# A nanobody against a bacterial nuclear transport factor 2 family protein

A tryptophan just short of the C terminus was the most distinctive residue of this site on the target, a bacterial protein of the nuclear transport factor 2 family. It lay in a loop, within a surface rich in aromatic side chains and bordered by charged ones. The binder was a nanobody of 125 residues. All structures and outcomes here came from structure prediction, and no binding was measured.

Target sequence: MQPEEIRAIIKQAGDAWVKEDAEAFASLFGQEGEFIVPGNRWVGRDTIRDVAEGFFKSYSNIKVEIKQIIIEGDRAAVEWYWEDREDATNRLNRADDAIVIEFKNDQIVRFREYIDTQTWGG

Starting nanobody: EVQLVESGGGLVQPGGSLRLSCAASGFIVRYHTVAWFRQAPGKEREGVSGILSFIGSTYYADSVKGRFTISSDNAKNTVYLQMNSLRPEDTAVYYCARAEETPDDYLDPSEYAYWGKGTLVTVSS

The two are predicted to dock like this:
Amino acid sequence: MQPEEIRAIIKQAGDAWVKEDAEAFASLFGQEGEFIVPGNRWVGRDTIRDVAEGFFKSYSNIKVEIKQIIIEGDRAAVEWYWEDREDATNRLNRADDAIVIEFKNDQIVRFREYIDTQTWGG
Amino acid sequence: EVQLVESGGGLVQPGGSLRLSCAASGFIVRYHTVAWFRQAPGKEREGVSGILSFIGSTYYADSVKGRFTISSDNAKNTVYLQMNSLRPEDTAVYYCARAEETPDDYLDPSEYAYWGKGTLVTVSS
Repeated sequence: MQPEEIRAIIKQAGDAWVKEDAEAFASLFGQEGEFIVPGNRWVGRDTIRDVAEGFFKSYSNIKVEIKQIIIEGDRAAVEWYWEDREDATNRLNRADDAIVIEFKNDQIVRFREYIDTQTWGG
Repeated sequence: EVQLVESGGGLVQPGGSLRLSCAASGFIVRYHTVAWFRQAPGKEREGVSGILSFIGSTYYADSVKGRFTISSDNAKNTVYLQMNSLRPEDTAVYYCARAEETPDDYLDPSEYAYWGKGTLVTVSS
């Protein structure tokens, strides 16, 4: 993939979270794409859509600020700032995330988030 | 490094309420399945309630539905069990536990890798 295509998909992923658009996020993945966070791994576009929908039921006011994108071939590493609000407590959650992304056929096949436990919370 | 520390147990009359806390360290509560289990003397450990905050999922044993509520405060990295309308049969040591991976059955103790030491709840007149 061209670097500009990779950057566009990464921006679309961040925008999907900000817009609370589970379908937009899931559609970036291949049919057997992996979405990985600490402690959990979900496989497949339909499952990833359901996961994002579940997140939006409890969390809102999502902000994403992309800090850096490093691209090598069909792989990328992303650093981004994340913020959301937990609806039940009205508390803000902030994190610096690193995300390793693999692409194939212009689709995400692996989206793995690493979340800094030292900066978690606020 | 992973630690779970329960608190809030005690003696309460039937019909009373207690709130148990599970303070977690070494992981971020939002991203992991955390559950409450209990064990009465002479009985097997049984699942009470579980939560995966990241996807908004909560689970309850039939015996506690409508009386107990599981929740989290992710800024405090803590999971709570609000226990209302307590009965003598709720008397047990209550344990907080974390799964290594997403469990198939949130209330199956064999799915959980990390355990607290427990807190005693006694419901009696």

Residues are numbered sequentially along each chain, without an antibody numbering scheme. Each variant was built on the best design so far, called the reference, and compared with it.

## CDR1 and CDR2 on the aromatic surface

In the starting model, CDR1 residues Ile28, Arg30 and Tyr31 gathered around that tryptophan, the target's Trp120. CDR2 residues Phe54 and Ile55 lay against target Trp42 and Val51, while framework Asn74 hydrogen-bonded to target Tyr59 and Glu86.

The first variant combined Arg30Asn in CDR1 with Ser53Tyr in CDR2, and in the prediction it seemed to disfavor complex formation. Arg30 had packed against target Phe55, Tyr59 and Trp120 and formed a salt bridge with Asp84, whereas Ser53 had only grazed target Tyr59. The variant could not be placed reliably. Asparagine lacks arginine's reach and charge, and tyrosine needs much more room than serine, so either mutation could have been responsible.

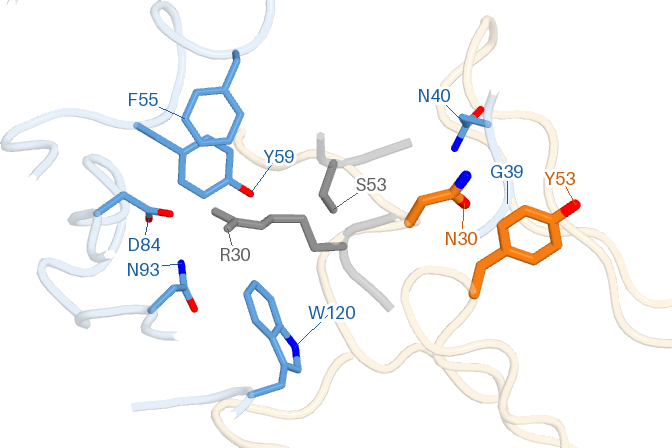
Arg30Asn and Ser53Tyr near target Phe55, Tyr59, Asp84 and Trp120, with old side chains gray, new ones orange and target residues blue. Here and below, any dashes link polar atoms that lie close in one sampled model; the text goes by what most predictions agree on, which may be fewer bonds.

For Gly56Val in CDR2, the expectation was binding far weaker than the reference's. Gly56 had made glancing contact with Gly54 and Ser58 in a target helix, and with valine no dependable pose emerged. A branched, nonpolar side chain may have crowded the helix or strained the loop.

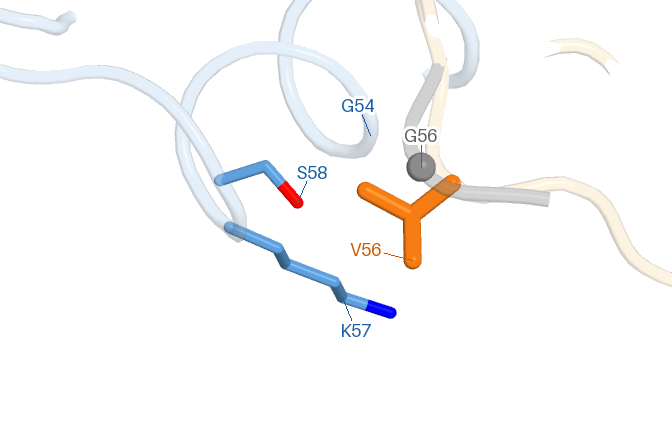
Gly56Val beside target Gly54, Lys57 and Ser58.

The double mutant carrying Tyr31Phe and Phe54Pro was predicted to bind far less avidly than the reference. Tyr31 had rested on target Val37, Pro38, Ile115 and Trp120, with a backbone hydrogen bond to Asn40. Phe54 had sat among target Phe35, Trp42, Val51 and Phe55. The variant's position was uncertain. Proline removes an aromatic ring and restricts the backbone, making it the likelier cause, although the loss of the tyrosine hydroxyl was never tested alone.

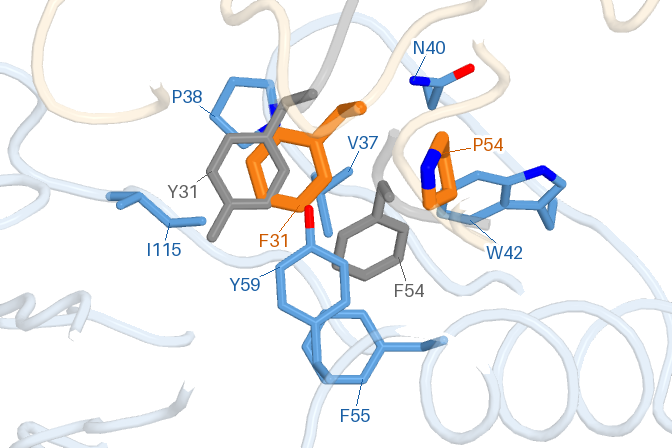
Tyr31Phe and Phe54Pro with target Val37, Pro38, Trp42, Phe55 and Ile115.

There was reason to expect that Ile55Tyr, together with Glu100Tyr in CDR3, made binding weaker. Ile55 had packed on target Trp42 and Val51, and the tyrosine kept Val51 but traded Trp42 for Asp50. Position 100 only brushed target Gly39 with either side chain. Elsewhere, framework Asn74 lost its backbone hydrogen bond to target Glu86. A rigid ring may have fitted poorly at 55, but these modest shifts did not identify a cause.

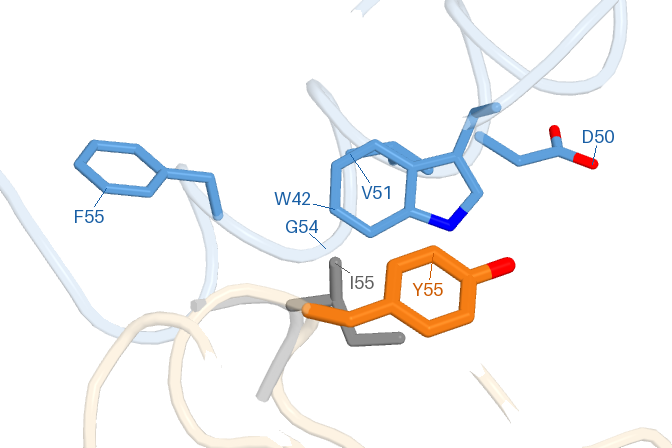
Ile55Tyr near target Trp42, Asp50 and Val51.

When Tyr31Ser and His32Leu were introduced into CDR1, the predicted complex was far weaker. His32 had lain against target Gly39, next to the broad hydrophobic contact made by Tyr31, and the model found no convincing placement for the variant. Serine could hardly have covered the same surface as the ring, though leucine may also have contributed. The starting design remained the reference.

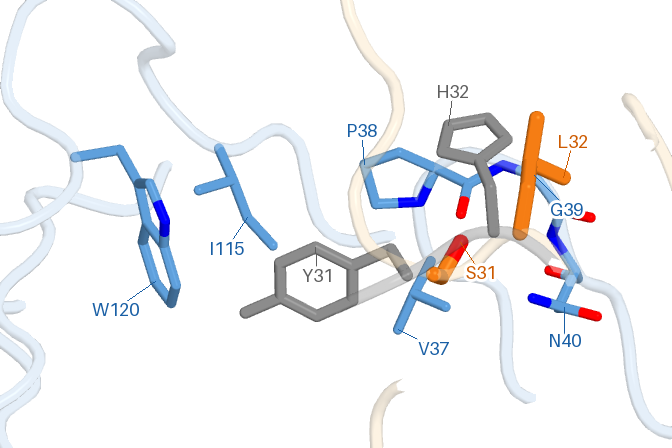
Tyr31Ser and His32Leu, laid onto the earlier design's pose, with target Val37, Pro38, Gly39, Ile115 and Trp120.

## The target helix and neighboring hydrophobic patches

Relative to the reference, Gly56Ser seemed in the model to favor complex formation. Where glycine had merely skimmed the target helix, serine hydrogen-bonded to the backbone of Gly54 and to Ser58, and packed against Lys57. An unfavorable approach between framework Lys76 and target Arg91 also disappeared. Taken with the valine result, this suggested room for a small side chain able to satisfy nearby polar groups. The variant became the reference.

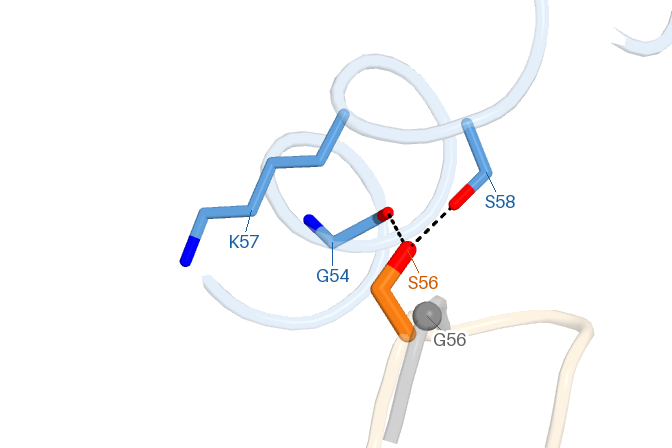
Gly56Ser alongside target Gly54, Lys57 and Ser58.

For the variant with Ile28Ser and Leu52Phe, binding was expected to be weaker than the reference's. Ile28 had packed on target Thr117 and Trp120, and serine retained only Thr117. In CDR2, phenylalanine pressed against target Asn40 and Trp42, which Leu52 had scarcely reached. Uncovering Trp120 may have cost more than the new packing returned, or the phenylalanine may itself have been an awkward fit.

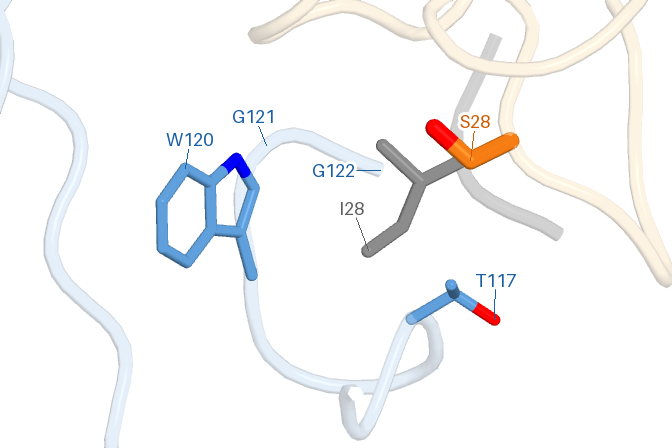
Ile28Ser near target Thr117 and Trp120.

The mutant combining Phe54Tyr with Thr102Asn in CDR3 was predicted to bind more avidly than the reference. In the reference model Phe54 touched target Trp42 and Phe55, and tyrosine kept both while also reaching Val51. Thr102 had hydrogen-bonded to target Asn40, whereas asparagine only hovered near Gly39 and Asn40. Fuller packing by the ring was a plausible explanation, but neither mutation was isolated. Both were carried into the new reference.

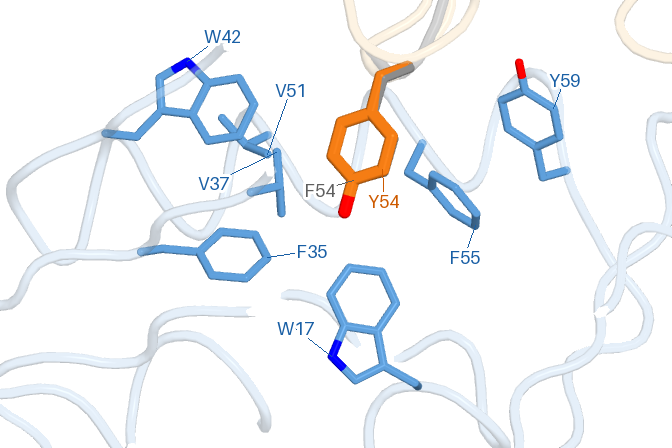
Phe54Tyr among target Phe35, Val37, Trp42, Val51 and Phe55.

## Around Tyr59 and the acidic residues

With Arg30Met, there was reason to expect far weaker binding. Methionine preserved the packing on target Phe55, Tyr59 and Trp120 but could not form the salt bridge with Asp84. The binder's Ile28 also slipped off Trp120, and Asn74 lost its backbone hydrogen bond to target Glu86. Since the local packing survived, the charged end of arginine appeared to be what mattered, a reading that also fitted the earlier variant containing Asn30.

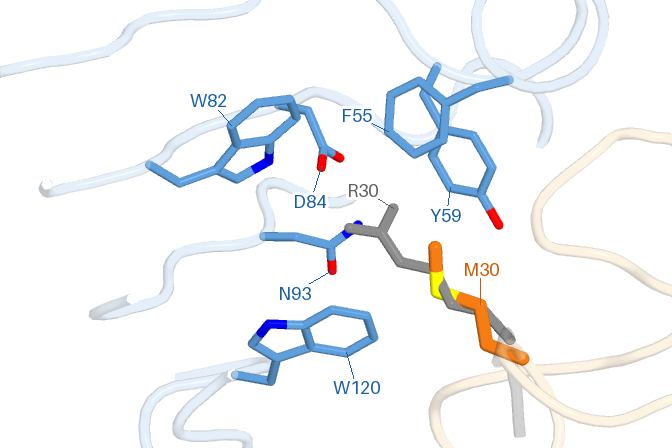
Arg30Met with target Phe55, Tyr59, Asp84 and Trp120.

When Ser53Asp was introduced, the modelled complex was about as tight as before. Ser53 by then hydrogen-bonded to target Tyr59, and aspartate kept that bond while bringing a negative charge close to target Glu86. The binder's Asn74 lost some contact with Glu86, but Asn102 gained packing on target Asn40 and a hydrogen bond to the Arg41 backbone. Gains and losses may have cancelled, and serine was retained.

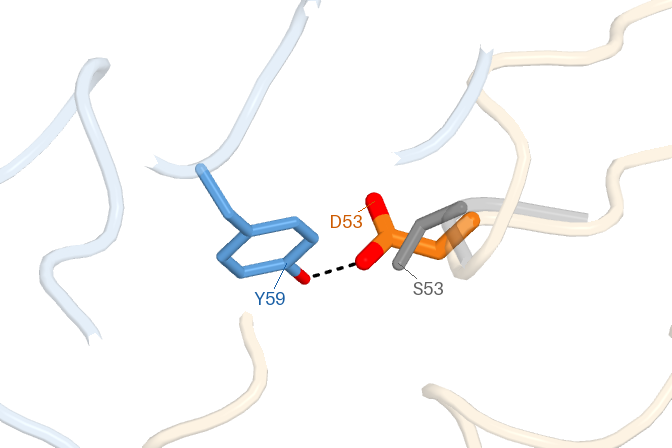
Ser53Asp next to target Tyr59.

Together, Tyr54Ile and Ser56Gln seemed from the prediction to disfavor complex formation strongly. Tyr54 had covered target Trp42, Val51 and Phe55, while Ser56 had hydrogen-bonded to the helix at Gly54 and Ser58. No trustworthy pose remained to inspect. Isoleucine lacks the flat aromatic face, and glutamine, though polar, may have been too long for the spot that serine occupied. Their effects could not be separated.

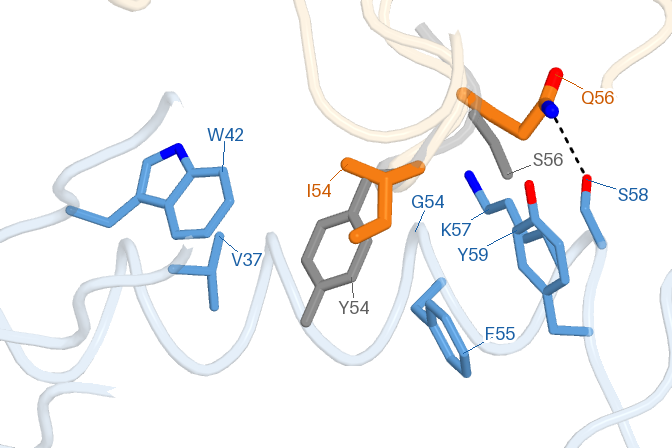
Tyr54Ile and Ser56Gln with target Trp42, Gly54, Phe55, Ser58 and Tyr59.

## The stretch from Gly39 to Trp42

For the variant pairing His32Ala with Ile55Met, the expectation was stronger binding than the reference's. His32 had only brushed target Pro38 and Gly39, and alanine was similarly loose against Gly39 and Asn40. Methionine exchanged isoleucine's contact with target Trp42 for Asp50 and kept Val51. Nearby, Thr33 gained a hydrogen bond to target Asn40, Leu52 settled on Trp42, and Glu101 packed against Arg41, although Asn74 loosened its hold on Glu86.

Tyr55 had touched the same target residues as Met55 in a variant that fared worse, so those partners alone did not explain the gain. A smaller residue at 32 may have let the loops settle closer, or methionine's flexibility may have helped. Both mutations entered the reference.

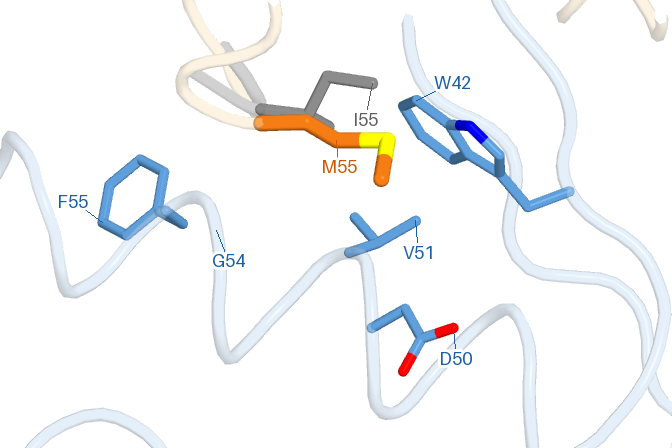
Ile55Met near target Trp42, Asp50 and Val51.

The Leu52Thr mutant was predicted to bind far less avidly than the reference. Leucine had packed on target Trp42, but threonine made no persistent contact. CDR1 shifted as well, with Phe27 moving onto target Gly39 and Ile28 onto Pro38. Meanwhile Tyr31 lost target Ile115, Thr33 lost its bond to Asn40, and Tyr54 lost Phe55. Leucine's size and shape may therefore have helped to position both loops.

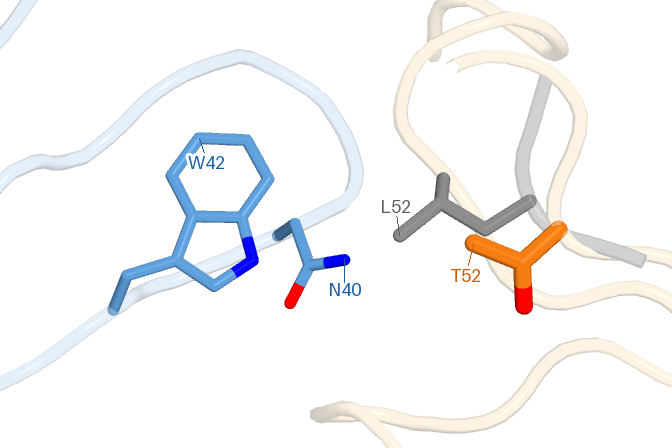
Leu52Thr beside target Asn40 and Trp42.

There was reason to expect weaker binding from Thr33Val combined with Arg98Phe in CDR3. Valine resembles threonine in shape but has no hydroxyl, and the hydrogen bond to target Asn40 gave way to a faint contact. Phenylalanine packed on target Gly39, which Arg98 had hardly touched, while Leu52 came off Trp42. The missing hydrogen bond was a reasonable suspect, though replacing the arginine could also have mattered.

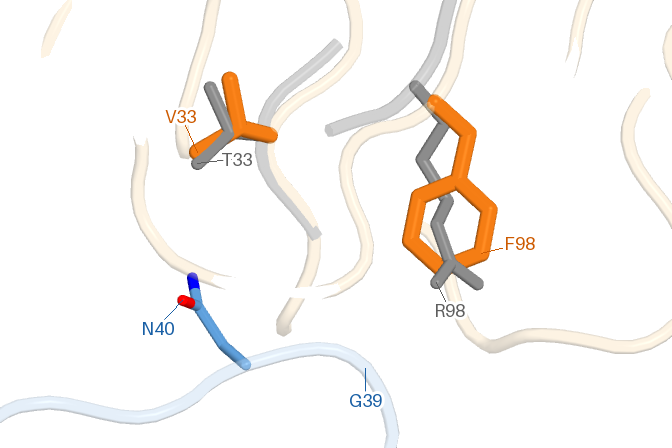
Thr33Val and Arg98Phe near target Gly39 and Asn40.

When Asn102Gln was introduced, the predicted complex was essentially no different in strength. Both residues made a backbone hydrogen bond to target Asn40, and the longer glutamine hydrogen-bonded to Trp42 where asparagine had packed against it. Leu52 again lost its packing on Trp42, suggesting that this contact alone did not account for the Leu52Thr result. Asn102 stayed in the reference.

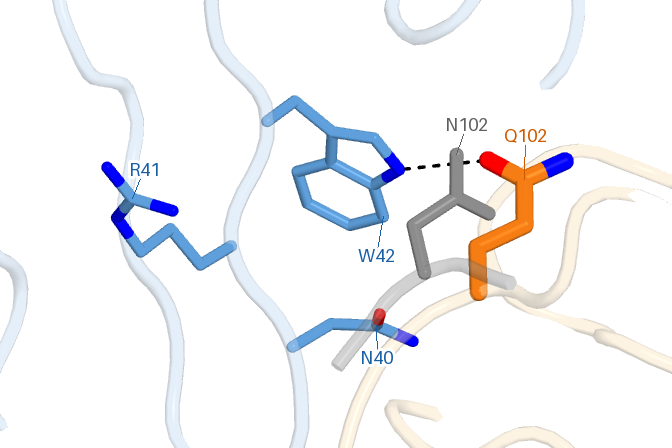
Asn102Gln with target Asn40, Arg41 and Trp42.

Relative to the reference, Ala32Met with Thr33Val seemed in the model to disfavor complex formation strongly. Methionine packed on target Gly39, which alanine had only grazed, but valine lost the bond to Asn40 and had no stable partner. Leu52, Met55 and Glu101 lost their packing on target Trp42, Asp50 and Arg41, respectively. New contacts from Arg30 to target Asn93, Ser53 to Tyr59 and Tyr54 to Phe35 did not compensate. Bulk at 32 may have displaced the loops, compounding the loss of the hydroxyl.

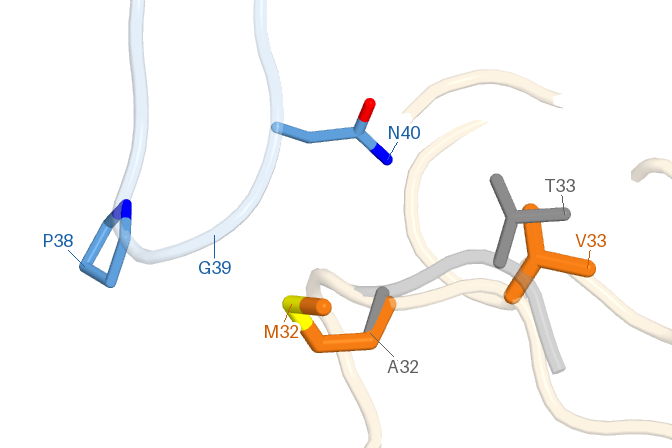
Ala32Met and Thr33Val against target Pro38, Gly39 and Asn40.

## The interface as a whole

The best design carried His32Ala, Phe54Tyr, Ile55Met, Gly56Ser and Thr102Asn. It was predicted to bind far better than the starting nanobody, and its interface was modelled with confidence.

Final nanobody: EVQLVESGGGLVQPGGSLRLSCAASGFIVRYATVAWFRQAPGKEREGVSGILSYMSSTYYADSVKGRFTISSDNAKNTVYLQMNSLRPEDTAVYYCARAEENPDDYLDPSEYAYWGKGTLVTVSS

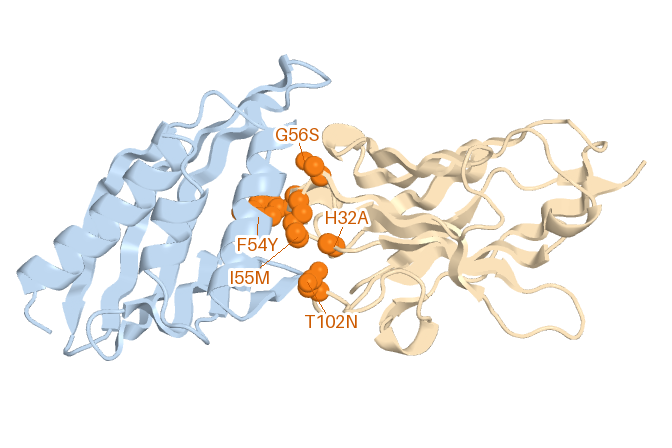
The whole final complex, with the target pale blue, the binder pale orange and side chains that differ from the start shown as orange spheres.

The predictions favored hydrophobic cover for the target's aromatic surface, secured by well-placed polar groups. Single mutations gave the clearest guidance: arginine at binder position 30 to pair with target Asp84, leucine at 52 beside Trp42, and a small hydroxyl side chain at 56 to hydrogen-bond to the helix.

Paired mutations pointed less firmly to isoleucine at 28 and tyrosine at 31 around target Trp120, an aromatic ring at 54 against Trp42, Val51 and Phe55, and methionine at 55 on Asp50 and Val51. They also favored a small residue at 32 and threonine at 33 to engage target Asn40. Position 53 accepted serine or aspartate, and 102 accepted either amide.

The changes to avoid, on these predictions, were removing the charge at 30, shortening 52 to threonine and placing valine at 56. Variants that lost the ring at 31 or 54, lost the hydroxyl at 33, or added packing against target Gly39 also fared worse, though each carried other changes.